# Nanobody variants against a bacterial GIY-YIG nuclease family protein

The target is a bacterial GIY-YIG nuclease family protein.

Target sequence: MPDHSYWVYIVASGPCGWLYIGMTNDLVRRIGEHKHGQIDGYSRERGTDRLVWYEHHRYVDQAILREKRIKRWLRTWKFALIEESNPHWADLYGDLLAGGSAARSA

Starting nanobody, numbered sequentially rather than by an antibody scheme: EVQLVESGGGLVQPGGSLTLSCAASGSTFSSGPMAWYRQAPGKKRELVAGITNKGATEYMDSVKGRFTISRDNAKNSVYLQMNSLRAEDTAVYYCAAVHLGSLGALYWGQGTLVTVSS

Folding the sequences together gives this model.
Amino acid sequence: MPDHSYWVYIVASGPCGWLYIGMTNDLVRRIGEHKHGQIDGYSRERGTDRLVWYEHHRYVDQAILREKRIKRWLRTWKFALIEESNPHWADLYGDLLAGGSAARSA
Amino acid sequence: EVQLVESGGGLVQPGGSLTLSCAASGSTFSSGPMAWYRQAPGKKRELVAGITNKGATEYMDSVKGRFTISRDNAKNSVYLQMNSLRAEDTAVYYCAAVHLGSLGALYWGQGTLVTVSS
């Protein structure tokens, strides 16, 4: 089988806004689904559709573990993670479509 | 590995003050977020105060204005200054830390007991 890719990601409603943490094997499609309100009620209700952080994982069990742990962090710790690489909370989706920005790896 | 050791707990009268300390040791833990949690008998562990590596703080509502979290990165330590203590603050207080760049595990100390009683 070819190599597998998994992503853990954070979408936000805006800078310091509501956050949604997720995992996927197809980041471009998943963020598109967020932007069209096609992901669960929390994300749709809160408007979390700006991709502010993502991280590549080769192994699904590491991606699952990372996602579960980040979900349980304090809100300000999630902000610290985002701002480490994206201090202005820019929407990274455009860069992703334009050729795949450098992803964080675990 | 990160080890967290709390100290400073004890018996104090209502209205009194205590300072809790938490020292981190072990591997290169010098810049991650830290927090204080507490657990009263029969209750779930709850956030008391958190502080980021850059010094941003947050507090649960019932302690705002009474408790202050601070950190000294040179000593790998976090502190909780507790003033105007009340009976409902009685709990085991736990220090917690996370590495942002790892898989995101929380590390916990063994706790220090604070008893507020006349």

All structures and effects on binding are computed predictions that have not been tested experimentally.

## Design 1: G101E + G104Y

In the nanobody's CDR3, G101 grazes target R66, and G104 forms a backbone hydrogen bond to target W73. With both substitutions, predicted affinity falls far below that of the starting design, which remains the current lead. The variant has no reliable modeled placement. Tyrosine may crowd the close backbone approach at 104, but its effect cannot be separated from that of the glutamate.

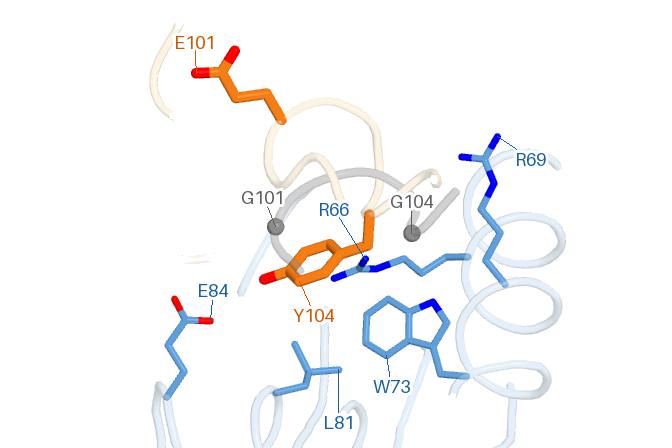
G101E and G104Y near target R66, R69 and W73, with old side chains in gray, new ones in orange and target residues in blue. Each close-up shows one of several predicted models, with close polar atoms joined by dashes; a bond that most other predictions lack is treated as absent in the text.

## Design 2: T52E

T52 in CDR2 rests against target T76. Relative to the current lead, T52E weakens the predicted association and is dropped. Its contacts are uncertain, but a long, charged side chain may fit poorly where compact threonine meets the target helix.

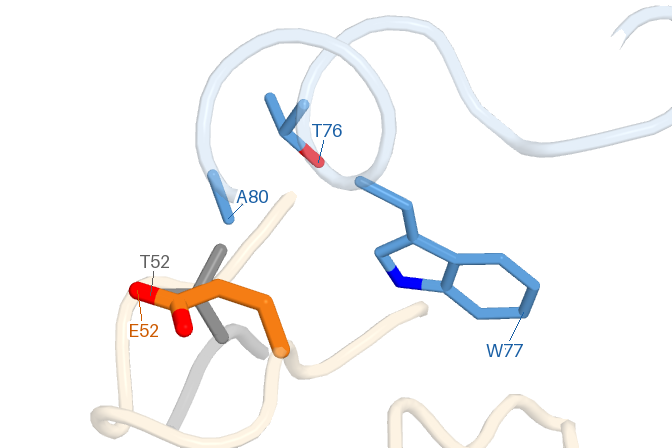
T52E beside target T76, W77 and A80.

## Design 3: P33M + G104L

P33 in CDR1 lies against target W77, while the backbone of binder G104 bonds to target W73. The substituted nanobody is expected to bind far less avidly than the current lead. No dependable complex emerges, and either larger side chain could obstruct the approach to these tryptophans.

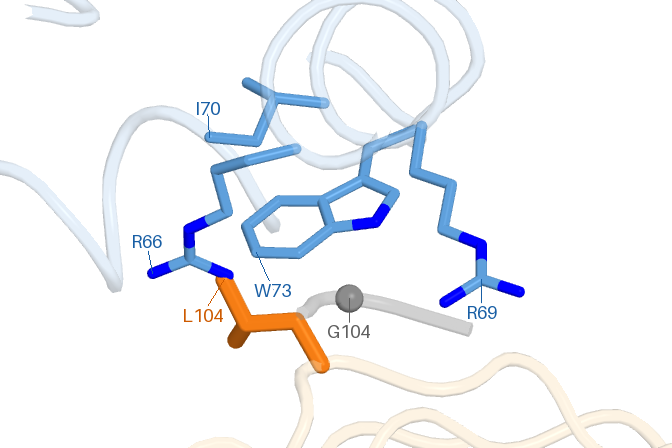
G104L overlaid on the current lead's pose, near target R66, R69, I70 and W73.

## Design 4: P33V + V98L

Binder P33 contacts target W77, and V98 in CDR3 contacts both target W73 and W77. Against the current lead, this pair is predicted to make a poorer binder. The new contacts are unresolved. Both positions stay hydrophobic, which suggests a problem of shape at one or both.

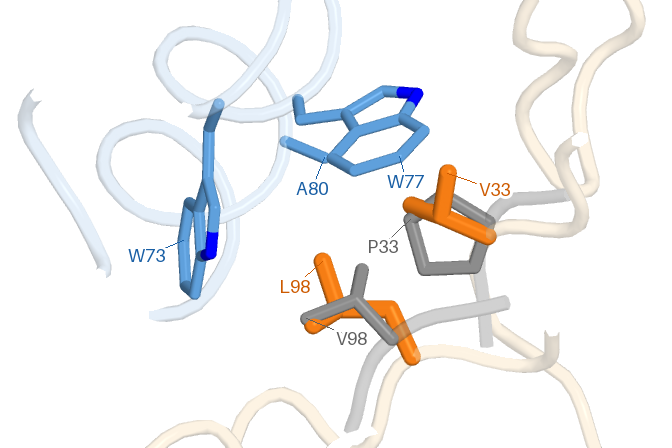
P33V and V98L with target W73, W77 and A80.

## Design 5: P33V + L100P

Binder P33 meets target W77. L100 in CDR3 nestles against target W73, A80 and L81, and its backbone hydrogen-bonds to target R66. Computed affinity worsens sharply, and the binding geometry becomes uncertain. Proline could reduce the hydrophobic coverage and distort the loop, although L100P is not tested alone.

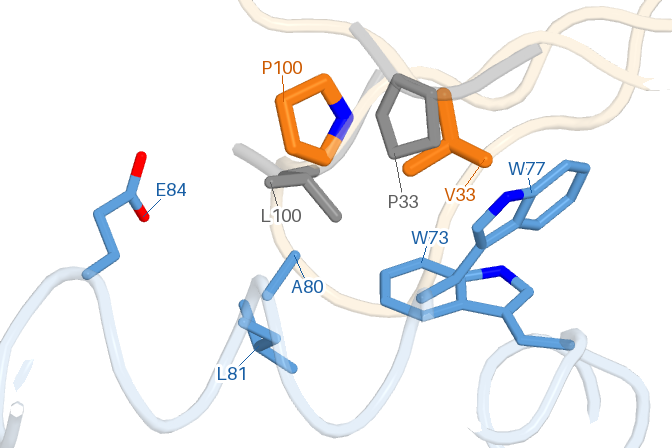
P33V and L100P overlaid on the current lead's pose, near target W73, W77, A80 and L81.

## Design 6: L103Q

L103 in CDR3 makes light contact with target H57, Q62, L65, R66 and R69. Compared with the current lead, L103Q weakens the modeled association. No clear binding mode is available to explain this, but a polar amide may cover the nonpolar parts of these residues less well than leucine.

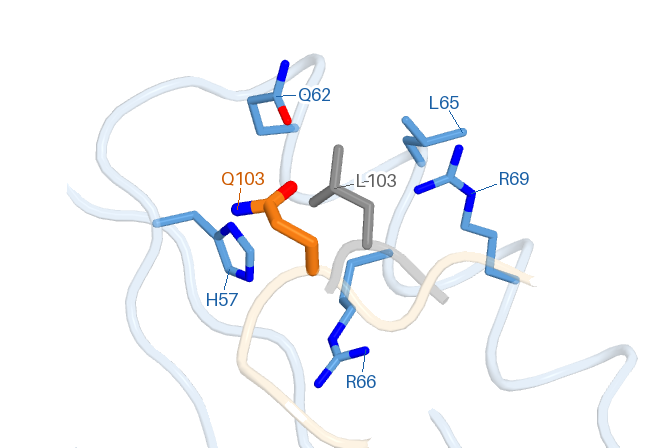
L103Q among target H57, Q62, L65, R66 and R69.

## Design 7: G104F

Binder G104, whose backbone bonds to target W73, is here replaced alone. The variant is predicted to bind less avidly than the current lead, which is still the starting design. Although its placement is uncertain, the result isolates a cost at 104. Glycine probably allows a close approach or a backbone conformation that a side chain hinders.

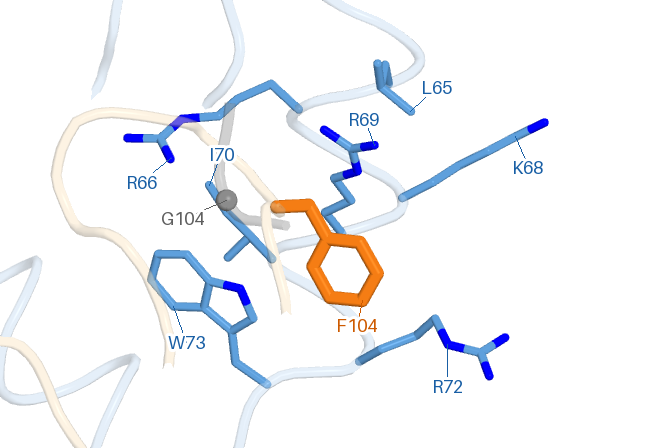
G104F overlaid on the current lead's pose, near target R69, I70, R72 and W73.

## Design 8: G32L + P33V

In CDR1, G32 has no persistent target contact, and P33 sits against target W77. Together the substitutions are predicted to make a far better binder, which becomes the current lead.

V33 keeps the W77 contact, and L32 has no consistent partner on the target. Elsewhere, target E84 gains a hydrogen bond from binder N53 and a packing contact from binder L100. The benefit may therefore be indirect, with a reshaped CDR1 settling the neighboring loops. P33V also appears in designs 4 and 5, so its context seems to matter, and neither substitution can take sole credit.

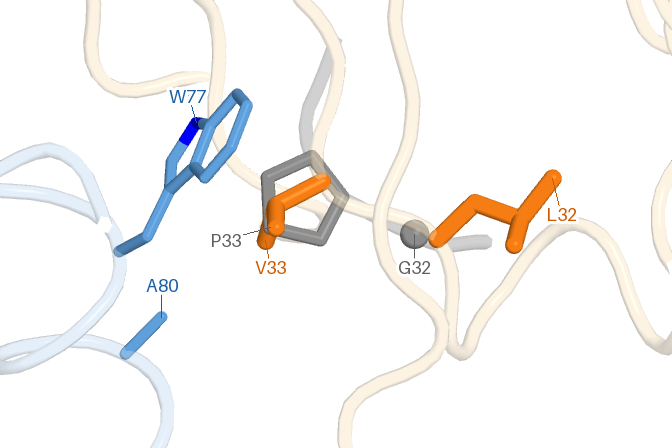
G32L and P33V with target W77 and A80.

## Design 9: E58K

E58 in CDR2 lies against target T76 and hydrogen-bonds to it. With E58K, predicted affinity drops far below that of the current lead. The complex is poorly defined, but the chemistry suggests a cause: glutamate can accept a hydrogen bond from threonine, whereas the charged amine of lysine cannot.

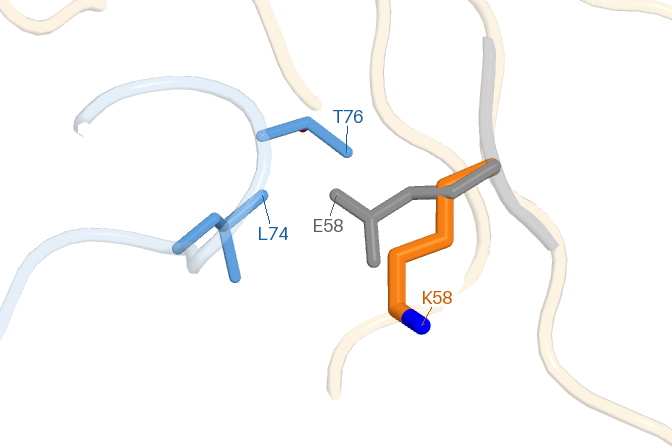
E58K overlaid on the current lead's pose, beside target L74 and T76.

## Design 10: T52Y + L103K

In the current lead, T52 contacts target T76 and A80, and L103 contacts target Q62. The two substitutions greatly weaken the predicted association and leave the nanobody's position in doubt. Tyrosine may be too bulky against the helix, lysine may be a poor replacement for a nonpolar contact, or both.

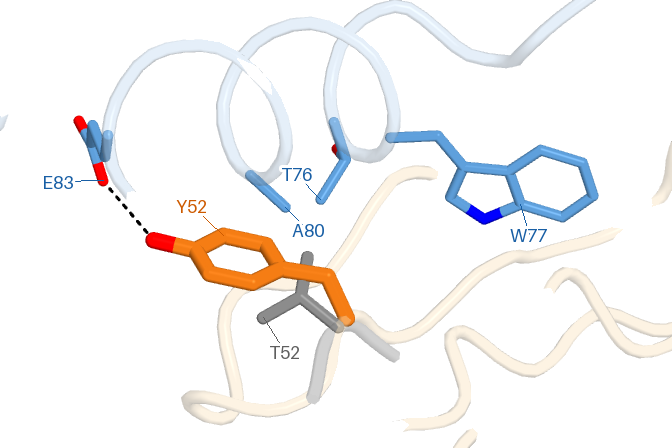
T52Y near target T76, W77, A80 and E83.

## Design 11: E58L + L103W

Binder E58 hydrogen-bonds to target T76, and binder L103 leans on target Q62. This variant is expected to bind much less avidly than the current lead. W103 still contacts Q62, but L58 only brushes T76. The lost hydrogen bond is a plausible cause, consistent with E58K, though the tryptophan may add a cost of its own.

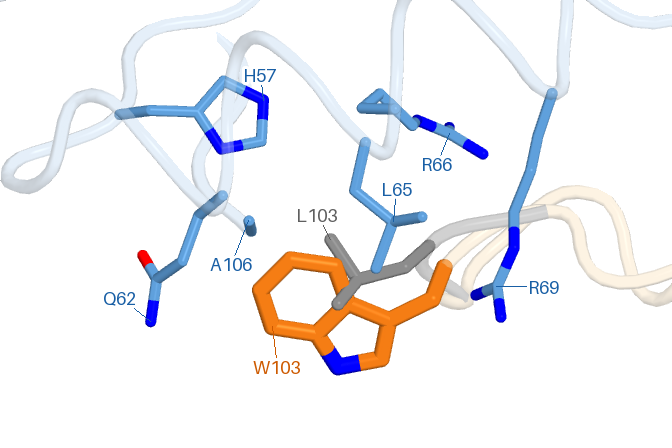
L103W among target H57, Q62, L65, R66 and R69.

## Design 12: K54R + G104N

K54 in CDR2 has marginal contact with target E84, and binder G104 makes the backbone bond to target W73. Against the current lead, the pair is predicted to give a far poorer binder.

R54 holds no stable contact, and N104 loses the W73 bond and only skims target R69. Binder L103 trades its packing against target Q62 for a backbone hydrogen bond to R69. This suggests that even a modest side chain at 104 can shift CDR3, although K54R may contribute.

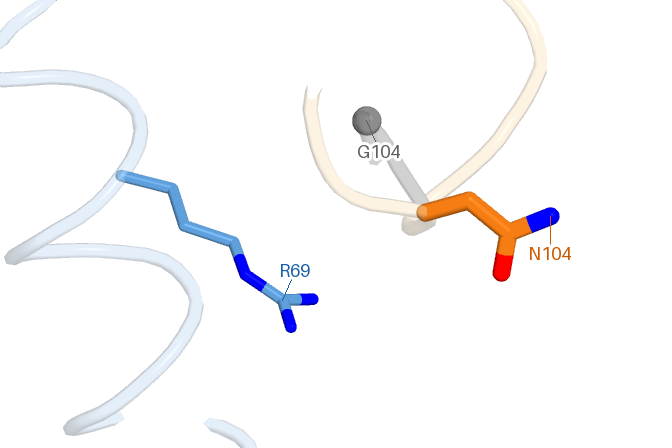
G104N beside target R69, with the earlier binder overlaid on the variant's pose.

## Design 13: V98L + G101R

Binder V98 sits against target W73 and W77, while G101 has no lasting target contact in the current lead. Computed affinity worsens with these substitutions.

L98 retains both tryptophan contacts, R101 lies against target E84 and forms a salt bridge with it, and binder E58 gains a hydrogen bond to the backbone of target T76. However, binder N53 and L100 lose their contacts with E84, and binder G104 loses its bond to W73. The new interactions apparently do not repay those lost.

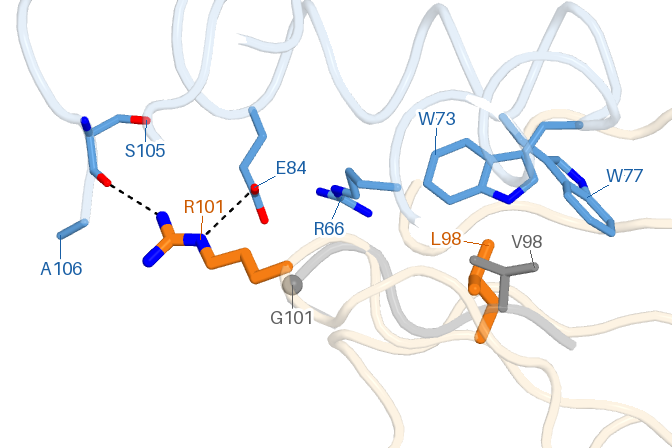
V98L and G101R with target R66, W73, W77 and E84.

## Design 14: V98L + A105G

In CDR3, V98 contacts target W73 and W77, and A105 just reaches target R69. Relative to the current lead, the pair greatly weakens the modeled association. No trustworthy arrangement results. Leucine may crowd the tryptophans, and a second glycine next to binder G104 may make the loop too flexible.

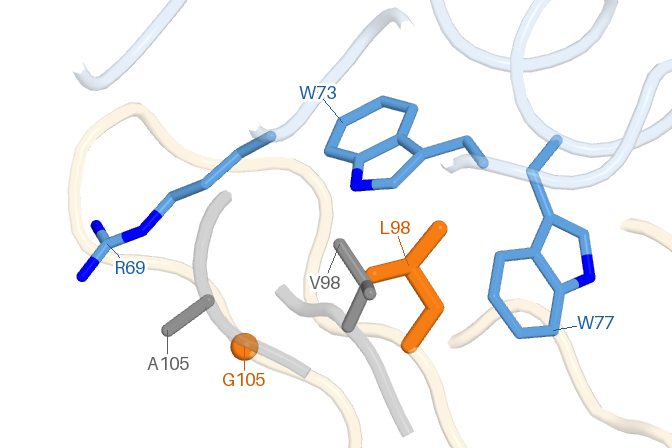
V98L and A105G near target R69, W73 and W77.

## Design 15: I51V + G104Y

I51 in CDR2 touches target W77 lightly, and binder G104 bonds through its backbone to target W73. The variant is predicted to bind far less avidly than the current lead. Its contacts cannot be assigned reliably. The other results at 104 make tyrosine the likelier cause, without excluding I51V.

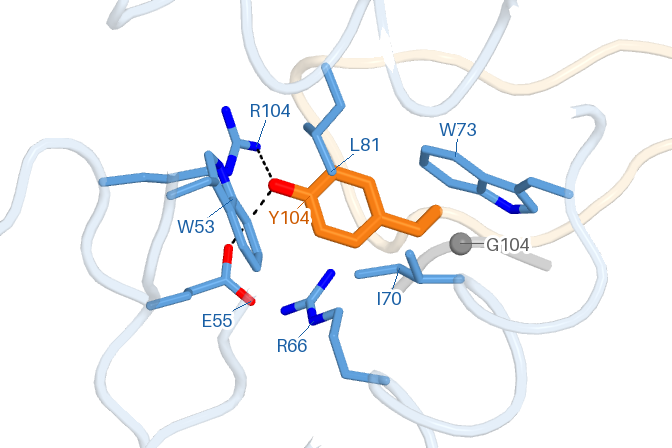
G104Y with target R66, I70, W73 and L81.

## Design 16: A35F + N53K

A35 in CDR1 fits against target W77, and N53 in CDR2 hydrogen-bonds to target E84. The predicted result is a much poorer binder than the current lead, with no settled orientation. Phenylalanine may occupy space that W77 needs, and lysine, despite its complementary charge, may not reproduce the geometry of the asparagine bond.

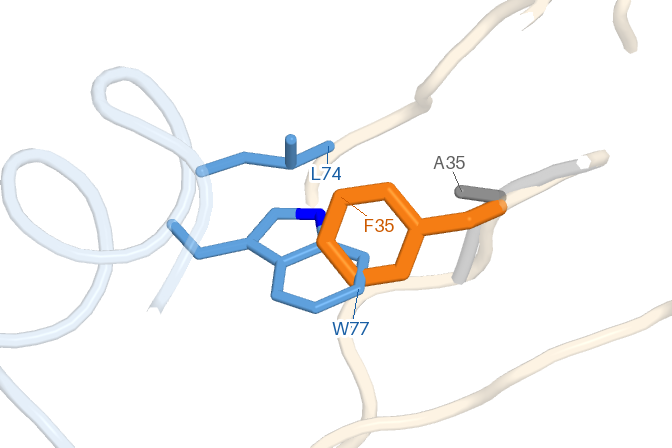
A35F overlaid on the current lead's pose, beside target L74 and W77.

## Design 17: S31K

S31 in CDR1 has no sustained contact with the target. With S31K, predicted affinity improves, and the substitution joins G32L + P33V in the current lead. K31 forms a salt bridge with target E84, which probably explains the gain. Unlike the bridge in design 13, this one comes without the loss of existing contacts.

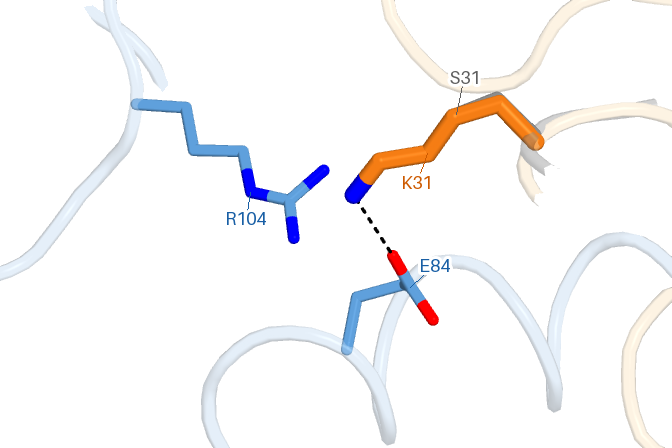
S31K with target E84 and R104.

## Design 18: G101L + A105E

In CDR3, G101 lacks a regular target partner, and A105 grazes target R69. Relative to the current lead, the pair strengthens the predicted association, and both substitutions are kept.

L101 makes slight contact with target R66, and E105 packs against R69. The longer, negative glutamate plausibly suits that arginine, although no salt bridge is seen. Leucine might also stiffen the loop, and the two contributions are not separated.

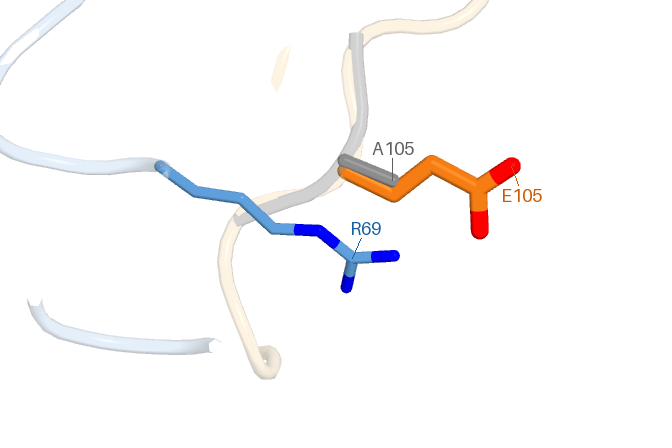
A105E beside target R69.

## S31K + G32L + P33V + G101L + A105E

Design 18 is the best overall and is predicted to bind far better than the starting nanobody, with a confidently modeled interface.

Final sequence: EVQLVESGGGLVQPGGSLTLSCAASGSTFSKLVMAWYRQAPGKKRELVAGITNKGATEYMDSVKGRFTISRDNAKNSVYLQMNSLRAEDTAVYYCAAVHLLSLGELYWGQGTLVTVSS

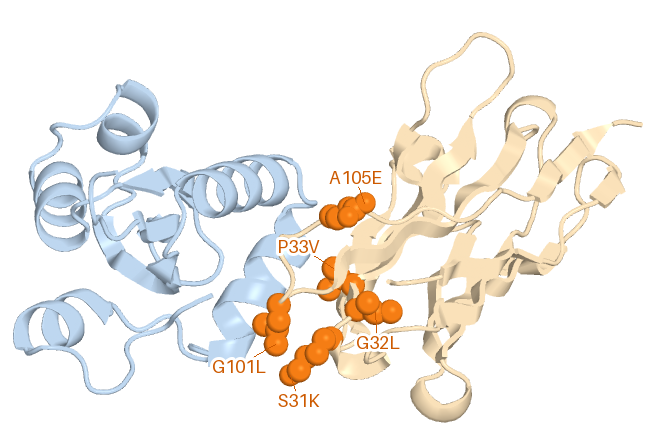
The final complex, with the target in pale blue, the nanobody in pale orange and side chains that differ from the start as orange spheres.

## What the predictions favor

The predictions favor a closely fitted hydrophobic surface around target W73 and W77. Binder V33, A35, V98 and L106 contact W77, while V98 and L100 cover W73. L100 extends to target A80 and L81, framework L47 meets target L74, and binder L103 meets target Q62. Small to medium aliphatic side chains appear to suit these positions, with V33 favored in combination with L32.

Around this core, the models favor compact threonine at binder position 52 and a hydrogen-bonding glutamate at 58, both facing target T76. CDR3 supplies backbone hydrogen bonds from L100 and S102 to target R66, and from G104 to target W73. Complementary side chains appear useful where they add to these contacts: binder K31 and N53 at target E84, and binder E105, tested only with L101, at target R69.

The predictions argue against replacing binder G104, since every design that does so ranks lower. They also disfavor glutamate at 52, lysine at 58 and glutamine at 103. On the less direct evidence of paired substitutions, they discourage aromatic bulk at 35 or 52, leucine at 58 or 98, proline at 100, and a new salt bridge gained at the expense of established contacts.